Engineer: Which surface does this antibody Fv cover on its target, bacterial ferrous iron transport protein A?

The target is: MTPLSNLPAGKSCIVQQLNGGHGFAARLAVLGFTVGTEITIIQNYGHGPVLVNIRGARVALGRGEATKIQVNPS

The starting design is: VH: QVQLVQSGAEVKKPGASVKVSCRASGYTFTDYAMHWVRQAPGQGLEWMGWSLPKYDITNYTQKFQGRVTLTTDTSINTAYMELSRLRPDDTAVYYCARGSGIKDNLNPMGPWGQGTLVTVSS VL: QSVLTQPPSASGSPGQSVTISCTGTSNDDDDDDGVSWYQHHPGKAPKLMIYEDSKRPSGVPDRFSGSKSGNTASLTVSGLQAEDEADYYCNSPGFLARIVFGGGTKLTVL

Co-folded model of the target and the binder:
Amino acid sequence: MTPLSNLPAGKSCIVQQLNGGHGFAARLAVLGFTVGTEITIIQNYGHGPVLVNIRGARVALGRGEATKIQVNPS
Amino acid sequence: QVQLVQSGAEVKKPGASVKVSCRASGYTFTDYAMHWVRQAPGQGLEWMGWSLPKYDITNYTQKFQGRVTLTTDTSINTAYMELSRLRPDDTAVYYCARGSGIKDNLNPMGPWGQGTLVTVSS
Amino acid sequence: QSVLTQPPSASGSPGQSVTISCTGTSNDDDDDDGVSWYQHHPGKAPKLMIYEDSKRPSGVPDRFSGSKSGNTASLTVSGLQAEDEADYYCNSPGFLARIVFGGGTKLTVL
Repeated sequence: MTPLSNLPAGKSCIVQQLNGGHGFAARLAVLGFTVGTEITIIQNYGHGPVLVNIRGARVALGRGEATKIQVNPS
Repeated sequence: QVQLVQSGAEVKKPGASVKVSCRASGYTFTDYAMHWVRQAPGQGLEWMGWSLPKYDITNYTQKFQGRVTLTTDTSINTAYMELSRLRPDDTAVYYCARGSGIKDNLNPMGPWGQGTLVTVSS
Repeated sequence: QSVLTQPPSASGSPGQSVTISCTGTSNDDDDDDGVSWYQHHPGKAPKLMIYEDSKRPSGVPDRFSGSKSGNTASLTVSGLQAEDEADYYCNSPGFLARIVFGGGTKLTVL
């Protein structure tokens, strides 16, 4: 299990856990960030937002938010 | 030299839509975010949204979700902001502003366009 | 949603220093967040004065300085000049990389 913010562009992963408060988890769940969902990294330069594809939607995450999403690399 | 040139002032009636253009020059258009910010009379700056032309990604403040559409045309280096269902309190100067490069934080904005006054009145 | 709070006004005499605060700058993670400051004269486009908490763009005088401590960012304008009379806004990233502006501070040079 690793933070989403550690994965490079092109990597896929599966959501395992959200390490924020209940409000954080609820807001991200609306966008499909729930346990078992596949995420693909569109771009991650190690600085700035992490760009991801989730359920066919392209979403930008703040780096702090991406760090709170724990995943298993596929 | 980087320039952002916006379309001219518009007068609209409530319920109409407006589409403001922002033509960019002097840089690689797809390497940078484009922000839209407005200022109503007597009010502060209000961030509306950004677009990332390279990835076709957009983001909006929740207040404008459902009424604002941000698009880009990379063949003519132009960004567009369309605001629908206009209300009198949408009267404002609308700015485009170039963000940081897509490899950086999106927060810093500059340069800015000259602004476009949109007046919404009965 | 994040809120950035600035005093509505500030003032000083020519040659003095004035500091404008911006509170609420952190979301849950400050490591990637940078505060920017903008000067806005009526009738002109805003101008970036400070980015990444304390960096000055080329062409901005060194009498403009920025700092951040905890969830409060500060813009200090030293050696006040009449041309510094303007509105000043802070901003920072919020949830999902959305941008939040402070309410603005009207700086008056007496």

Analyst: It covers a patch of strands, an adjoining loop and parts of the helices. Numbering is sequential along each chain; binder residues carry HC or LC for heavy or light chain, and all others are the target's. Every structure and outcome here is computed, with no experimental confirmation.

Engineer: Do phenylalanine in place of HC Leu52, tryptophan in place of LC Phe95 and glycine in place of LC Leu96 make the association less stable?

Analyst: Yes, it is predicted to be far less stable. HC Phe52 loses Leu51, and LC Trp95 trades Leu28 for Phe24. LC Gly96 keeps the backbone hydrogen bond to Glu65 but has no side chain to cover Leu31. LC Asp32 also loses its salt bridge to Arg63, so no single cause stands out.

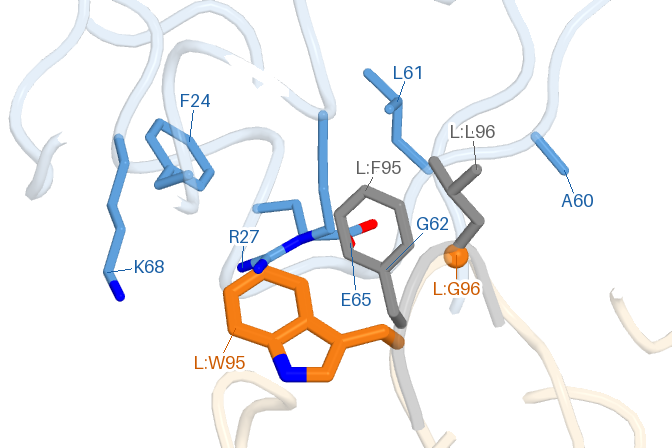
Tryptophan in place of LC Phe95 and glycine in place of LC Leu96 near Phe24, Arg27 and Glu65, with old side chains gray, new ones orange and target residues blue. Throughout, dashed lines are the polar contacts of just the one model drawn; some don't hold up in repeat predictions, and the text doesn't count them.

Engineer: Do aspartate in place of HC Gly110 and glutamine in place of LC Ala97 disrupt association?

Analyst: No, modelled association is about the same, so the starting design remains the parent. HC position 110 makes no lasting contact either way. LC Gln97 rests against Pro49, Ala60 and Gly62, where alanine made only glancing contacts, but losses elsewhere, including HC Tyr55's hydrogen bond to Tyr45, may offset that.

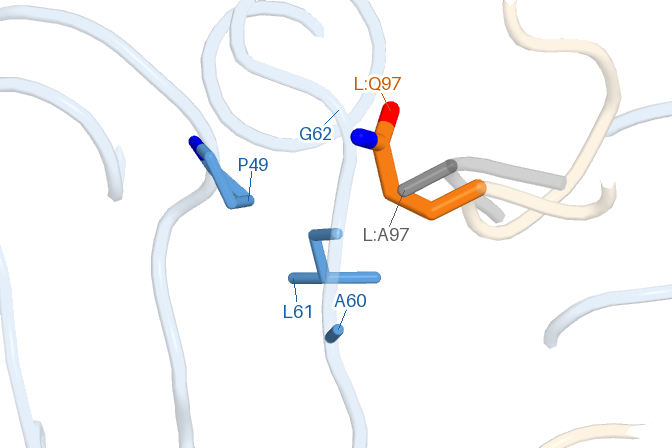
Glutamine in place of LC Ala97, beside Pro49, Ala60 and Gly62.

Engineer: Serine in place of HC Asp104, leucine in place of LC Phe95 and tyrosine in place of LC Leu96: gain, loss or wash?

Analyst: A large predicted loss. The parent's residues touch His47 and the helical surface around Leu28 and Leu31. The variant cannot be placed reliably, so its contacts offer no explanation.

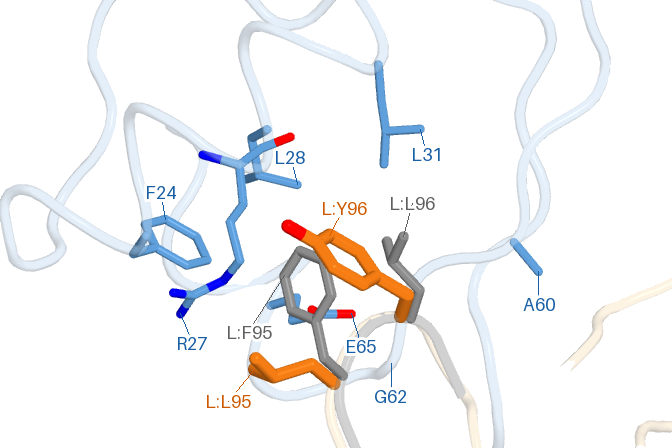
Leucine in place of LC Phe95 and tyrosine in place of LC Leu96, near Leu28, Leu31 and Glu65.

Engineer: What happens to affinity with serine in place of HC Tyr55 and lysine in place of LC Leu96?

Analyst: Predicted affinity falls sharply, and the binding position becomes uncertain. Serine removes a ring that covers Ile42, Gln43 and Leu51, while lysine puts a charge where leucine meets hydrophobic Leu31. Either could be responsible.

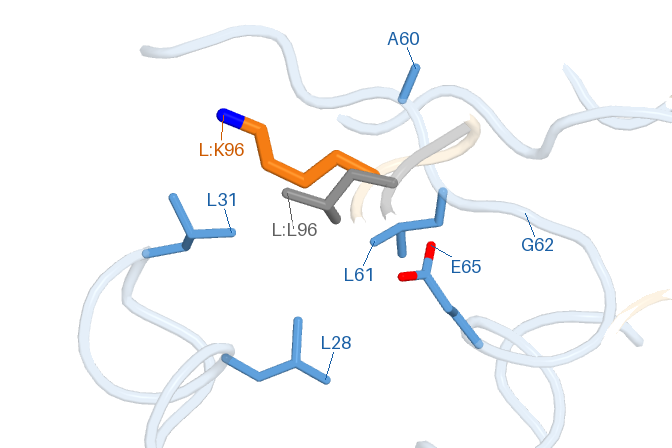
Lysine in place of LC Leu96, near Leu31 and Glu65.

Engineer: How does a variant with glutamate in place of HC Tyr55, methionine in place of HC Ile57 and valine in place of LC Leu96 compare with the parent?

Analyst: It outperforms it in predicted affinity and becomes the new parent. HC Glu55 gives up tyrosine's hydrogen bonds to Gln43 and Tyr45 but keeps Leu51 and the backbone bond to Arg58. HC Met57 extends beyond Leu51 and Arg58 to Val59 and Ala60. LC Val96 keeps Leu31 and Glu65 and adds Val59. Broader hydrophobic coverage of the strand plausibly helps, though the replacements share the credit.

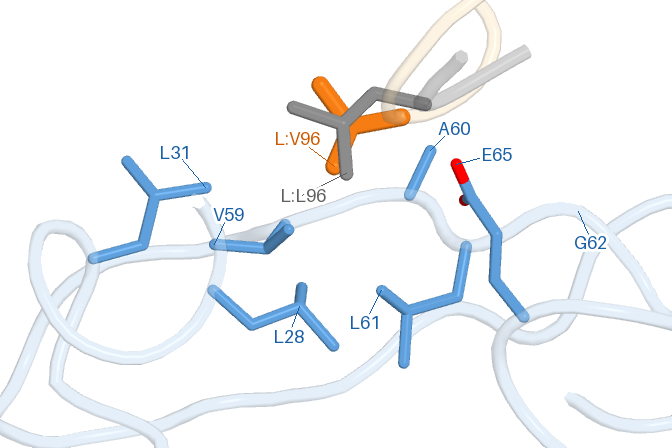
Valine in place of LC Leu96, near Leu31, Val59 and Glu65.

Engineer: Do asparagine in place of LC Asp29 and tyrosine in place of LC Phe95 make the association less stable?

Analyst: Yes, computed stability drops. In CDR-L1, neutral asparagine loses aspartate's salt bridge to Lys68. In CDR-L3, LC Phe95 contacts Phe24, Arg27, Leu28 and Leu31, whereas tyrosine keeps only Arg27. Its hydroxyl may suit that oily patch poorly, but the two effects cannot be separated.

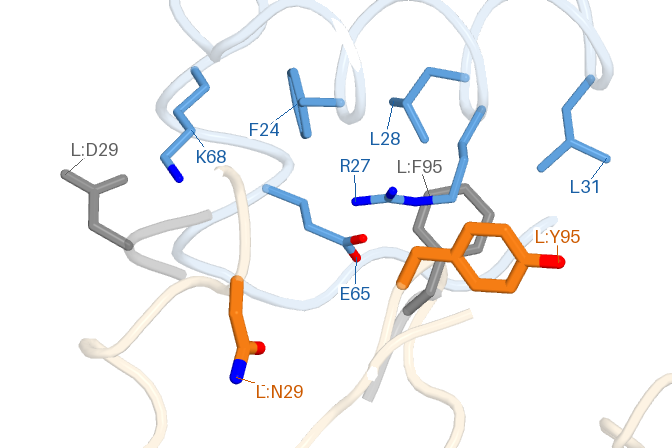
Asparagine in place of LC Asp29 and tyrosine in place of LC Phe95, with Phe24, Leu28, Leu31 and Lys68.

Engineer: Does threonine in place of HC Asp104 disrupt association?

Analyst: No, it is predicted to be essentially unaffected, and the parent stays. Both residues only brush the loop from His47 to Pro49. HC Lys103 loses a backbone hydrogen bond to His47 at no evident cost.

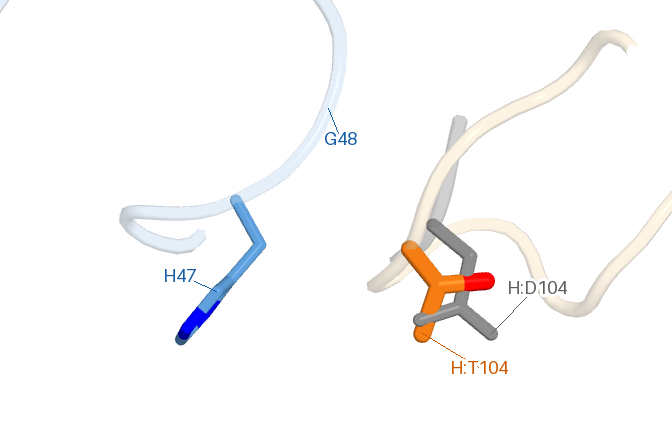
Threonine in place of HC Asp104, beside His47 and Gly48.

Engineer: Serine in place of LC Asp30: gain, loss or wash?

Analyst: A predicted wash, so it is not kept. Aspartate lies against Gly64, and serine grazes Gly64 and Lys68. This charge has no salt bridge and seems dispensable.

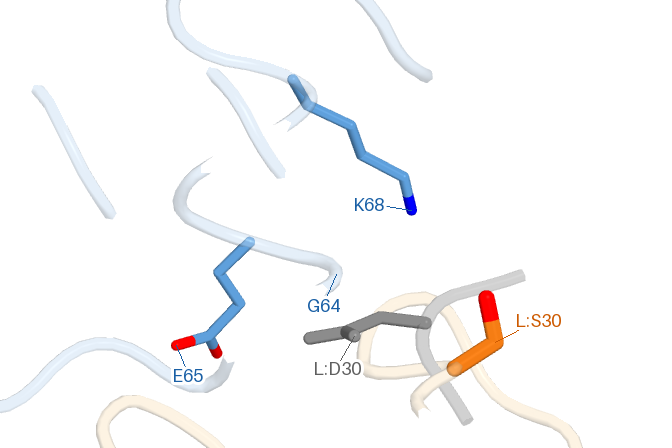
Serine in place of LC Asp30, near Gly64 and Lys68.

Engineer: What happens to affinity with leucine in place of HC Met57?

Analyst: Modelled affinity falls steeply. Leucine keeps Leu51 and Arg58 but misses Val59 and Ala60, as the original isoleucine does. Methionine's longer, unbranched chain apparently supplies the reach.

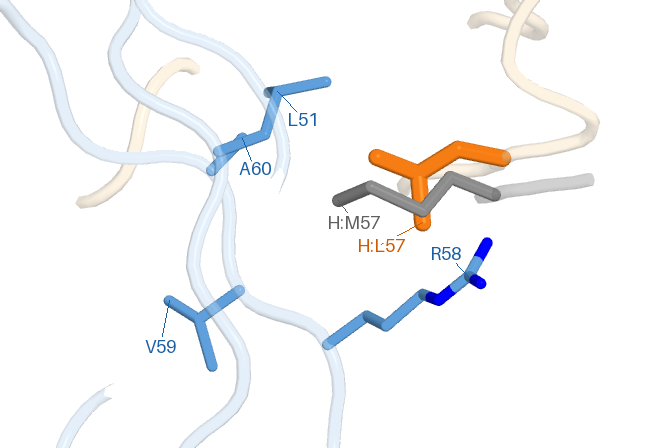
Leucine in place of HC Met57, with Leu51, Arg58, Val59 and Ala60.

Engineer: How does arginine in place of HC Met57 compare with the parent?

Analyst: It falls far short in predicted affinity, with no dependable placement. Arginine has length, but would bring a positive charge beside Arg58 and onto methionine's hydrophobic footing, a likely mismatch.

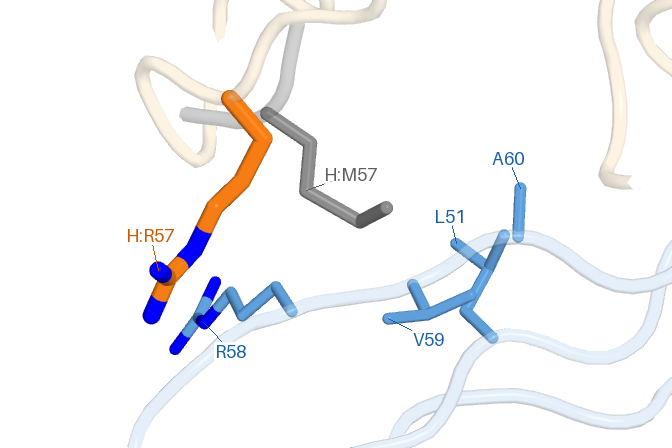
Arginine in place of HC Met57, laid onto the parent's pose near Leu51, Arg58 and Val59.

Engineer: Do glutamate in place of HC Asp56 and phenylalanine in place of LC Ala97 make the association less stable?

Analyst: No, it is predicted to be more stable, and both are carried forward. HC Glu56 drops a faint contact with Arg58. LC Phe97 spreads across Pro49, Ala60, Leu61 and Gly62, where alanine meets only Ala60, and HC Ile102 picks up Pro49 and Leu51. Filling that space is the likelier cause, though neither replacement is isolated.

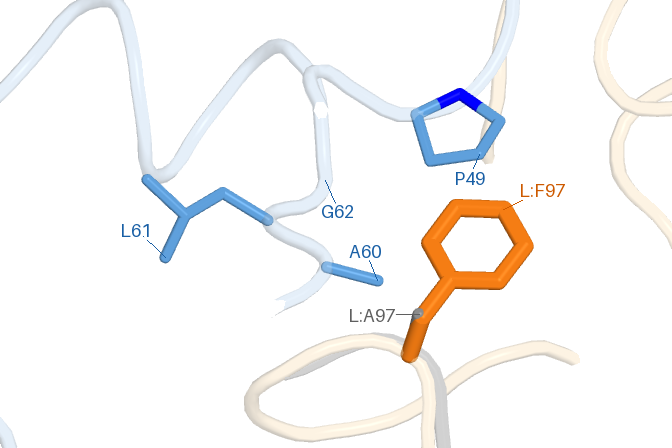
Phenylalanine in place of LC Ala97, with Pro49, Ala60, Leu61 and Gly62.

Engineer: Does valine in place of HC Trp50 disrupt association?

Analyst: Yes, severely, according to the prediction. Valine cannot reach Ala60 as tryptophan does. HC Met57 also loses Val59 and HC Ile102 loses Leu51, suggesting that the ring supports other interface residues.

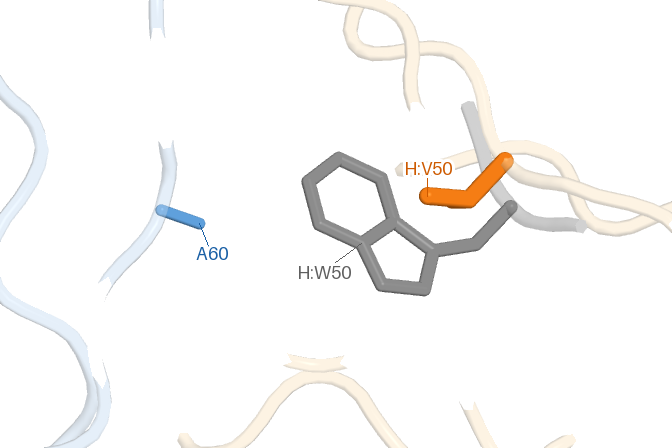
Valine in place of HC Trp50, opposite Ala60.

Engineer: Phenylalanine in place of HC Leu106, glycine in place of LC Phe95 and lysine in place of LC Val96: gain, loss or wash?

Analyst: A heavy predicted loss, without a trustworthy pose. The replacements alter the contact with Pro49, remove the ring covering Phe24 and Leu28, and put charge near Leu31. Their individual costs are unknown.

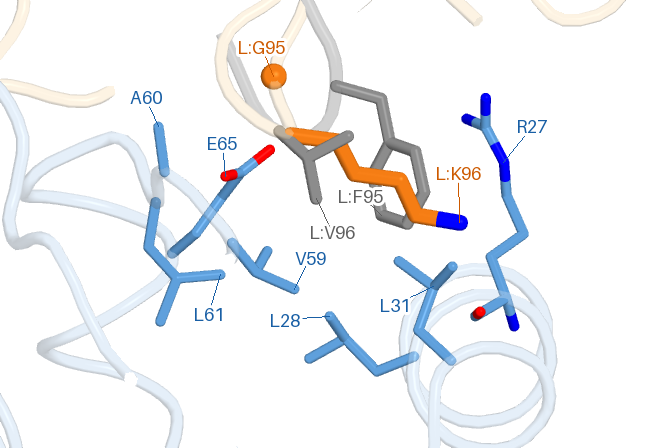
Glycine in place of LC Phe95 and lysine in place of LC Val96, laid onto the parent's pose near Leu28, Leu31 and Val59.

Engineer: What happens to affinity with glutamine in place of LC Phe97?

Analyst: Predicted affinity rises, making this the parent. Glutamine keeps Pro49, Ala60 and Gly62 but loses Leu61, and HC Ile102 loses Pro49, so the contacts do not explain the gain. A slimmer, polar chain may sit more comfortably by the backbone there. Its earlier neutral result comes with a different parent and a second replacement.

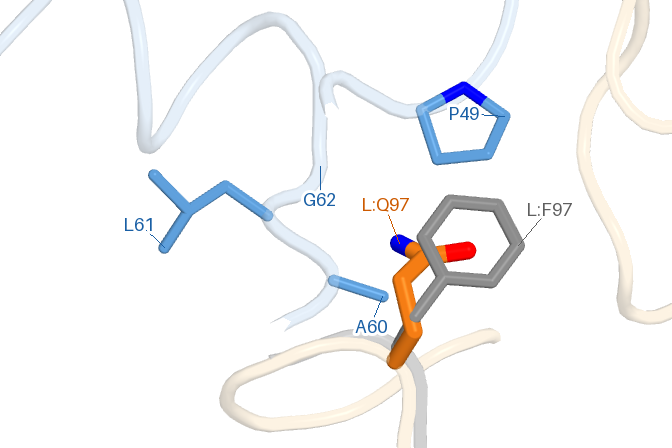
Glutamine in place of LC Phe97, with Pro49, Ala60, Leu61 and Gly62.

Engineer: How does tyrosine in place of HC Trp50 compare with the parent?

Analyst: It matches it closely in computed affinity, so tryptophan stays. Tyrosine only skims Ala60, but its ring may preserve support that valine cannot.

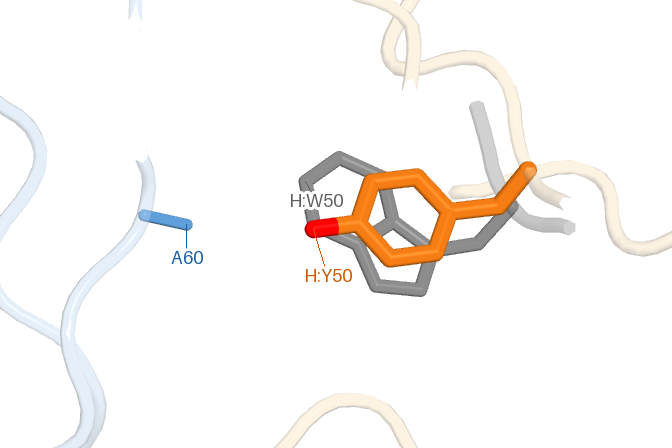
Tyrosine in place of HC Trp50, opposite Ala60.

Engineer: Do leucine in place of HC Lys103, tryptophan in place of LC Asp31 and arginine in place of LC Val96 make the association less stable?

Analyst: Yes, far less stable in the prediction. HC Leu103 retains lysine's contacts with Tyr45 and His47, and LC Trp31 loses only a marginal one with Gly64. LC Arg96 keeps Leu31 and the Glu65 backbone bond but loses Val59. Charge on that hydrophobic surface is a reasonable suspect, though unproven.

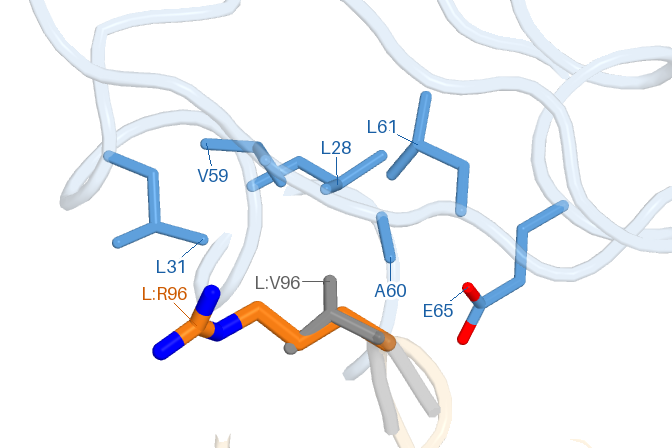
Arginine in place of LC Val96, near Leu31, Val59 and Glu65.

Engineer: Does tyrosine in place of HC Leu52 disrupt association?

Analyst: Yes, modelled association weakens. Tyrosine keeps Leu51 and even adds a hydrogen bond to Gln43, while LC Gln97 loses Gly62. The contacts give no clear reason, though a ring may be too bulky here.

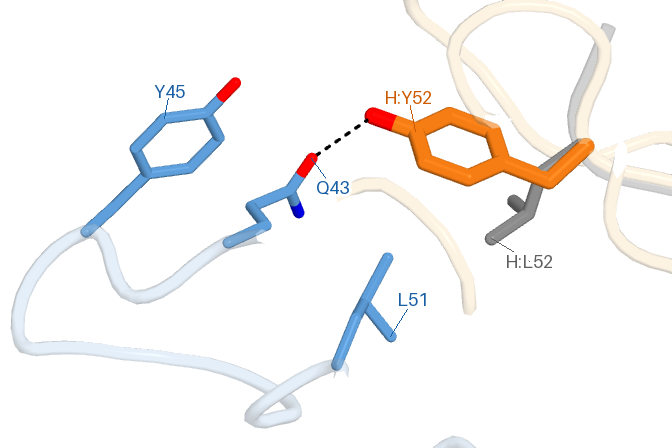
Tyrosine in place of HC Leu52, near Gln43, Tyr45 and Leu51.

Engineer: Leucine in place of HC Met57, glycine in place of HC Lys103 and alanine in place of LC Gln97: gain, loss or wash?

Analyst: A large predicted loss. HC Leu57 again misses Val59 and Ala60, HC Gly103 loosens the hold on Tyr45 and His47, and LC Ala97 keeps only Ala60. The leucine is costly alone in an earlier parent, so the others' share is unclear.

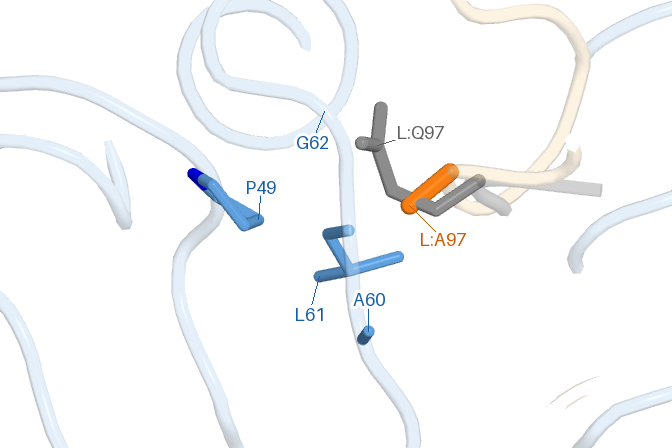
Alanine in place of LC Gln97, with Pro49, Ala60 and Gly62.

Engineer: Which design is best overall?

Analyst: The one carrying HC Glu55, HC Glu56, HC Met57, LC Val96 and LC Gln97. It is predicted to bind far better than the starting design, with a confidently modelled interface.

Its sequence is: VH: QVQLVQSGAEVKKPGASVKVSCRASGYTFTDYAMHWVRQAPGQGLEWMGWSLPKEEMTNYTQKFQGRVTLTTDTSINTAYMELSRLRPDDTAVYYCARGSGIKDNLNPMGPWGQGTLVTVSS VL: QSVLTQPPSASGSPGQSVTISCTGTSNDDDDDDGVSWYQHHPGKAPKLMIYEDSKRPSGVPDRFSGSKSGNTASLTVSGLQAEDEADYYCNSPGFVQRIVFGGGTKLTVL

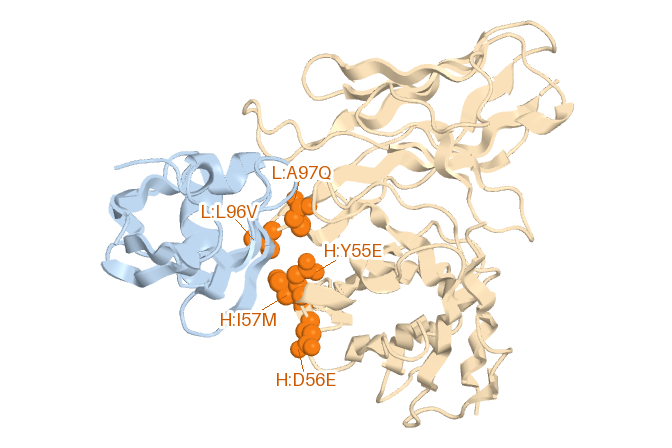
The whole final complex, with the target pale blue, the binder pale orange and side chains differing from the start as orange spheres.

Engineer: What does this target want from a binder?

Analyst: The predictions favor close, largely nonpolar coverage of Leu51, Val59 and Ala60. That means flexible methionine at HC position 57, an aromatic ring at HC 50 and leucine at HC 52. Glutamine at LC 97 suits the surface around Pro49 and Gly62. These preferences have support from single replacements.

On evidence from combined replacements, they favor LC Phe95 against Phe24, Leu28 and Leu31, compact LC Val96 between Leu31 and Val59, and LC Asp29 opposite Lys68. HC Ile102, HC Lys103 and HC Leu106 cover the loop from Tyr45 to Pro49, while HC 104 and LC 30 tolerate small polar substitutes.

They disfavor leucine or arginine at HC 57, a small side chain at HC 50, tyrosine at HC 52 and, less certainly, positive charge at LC 96.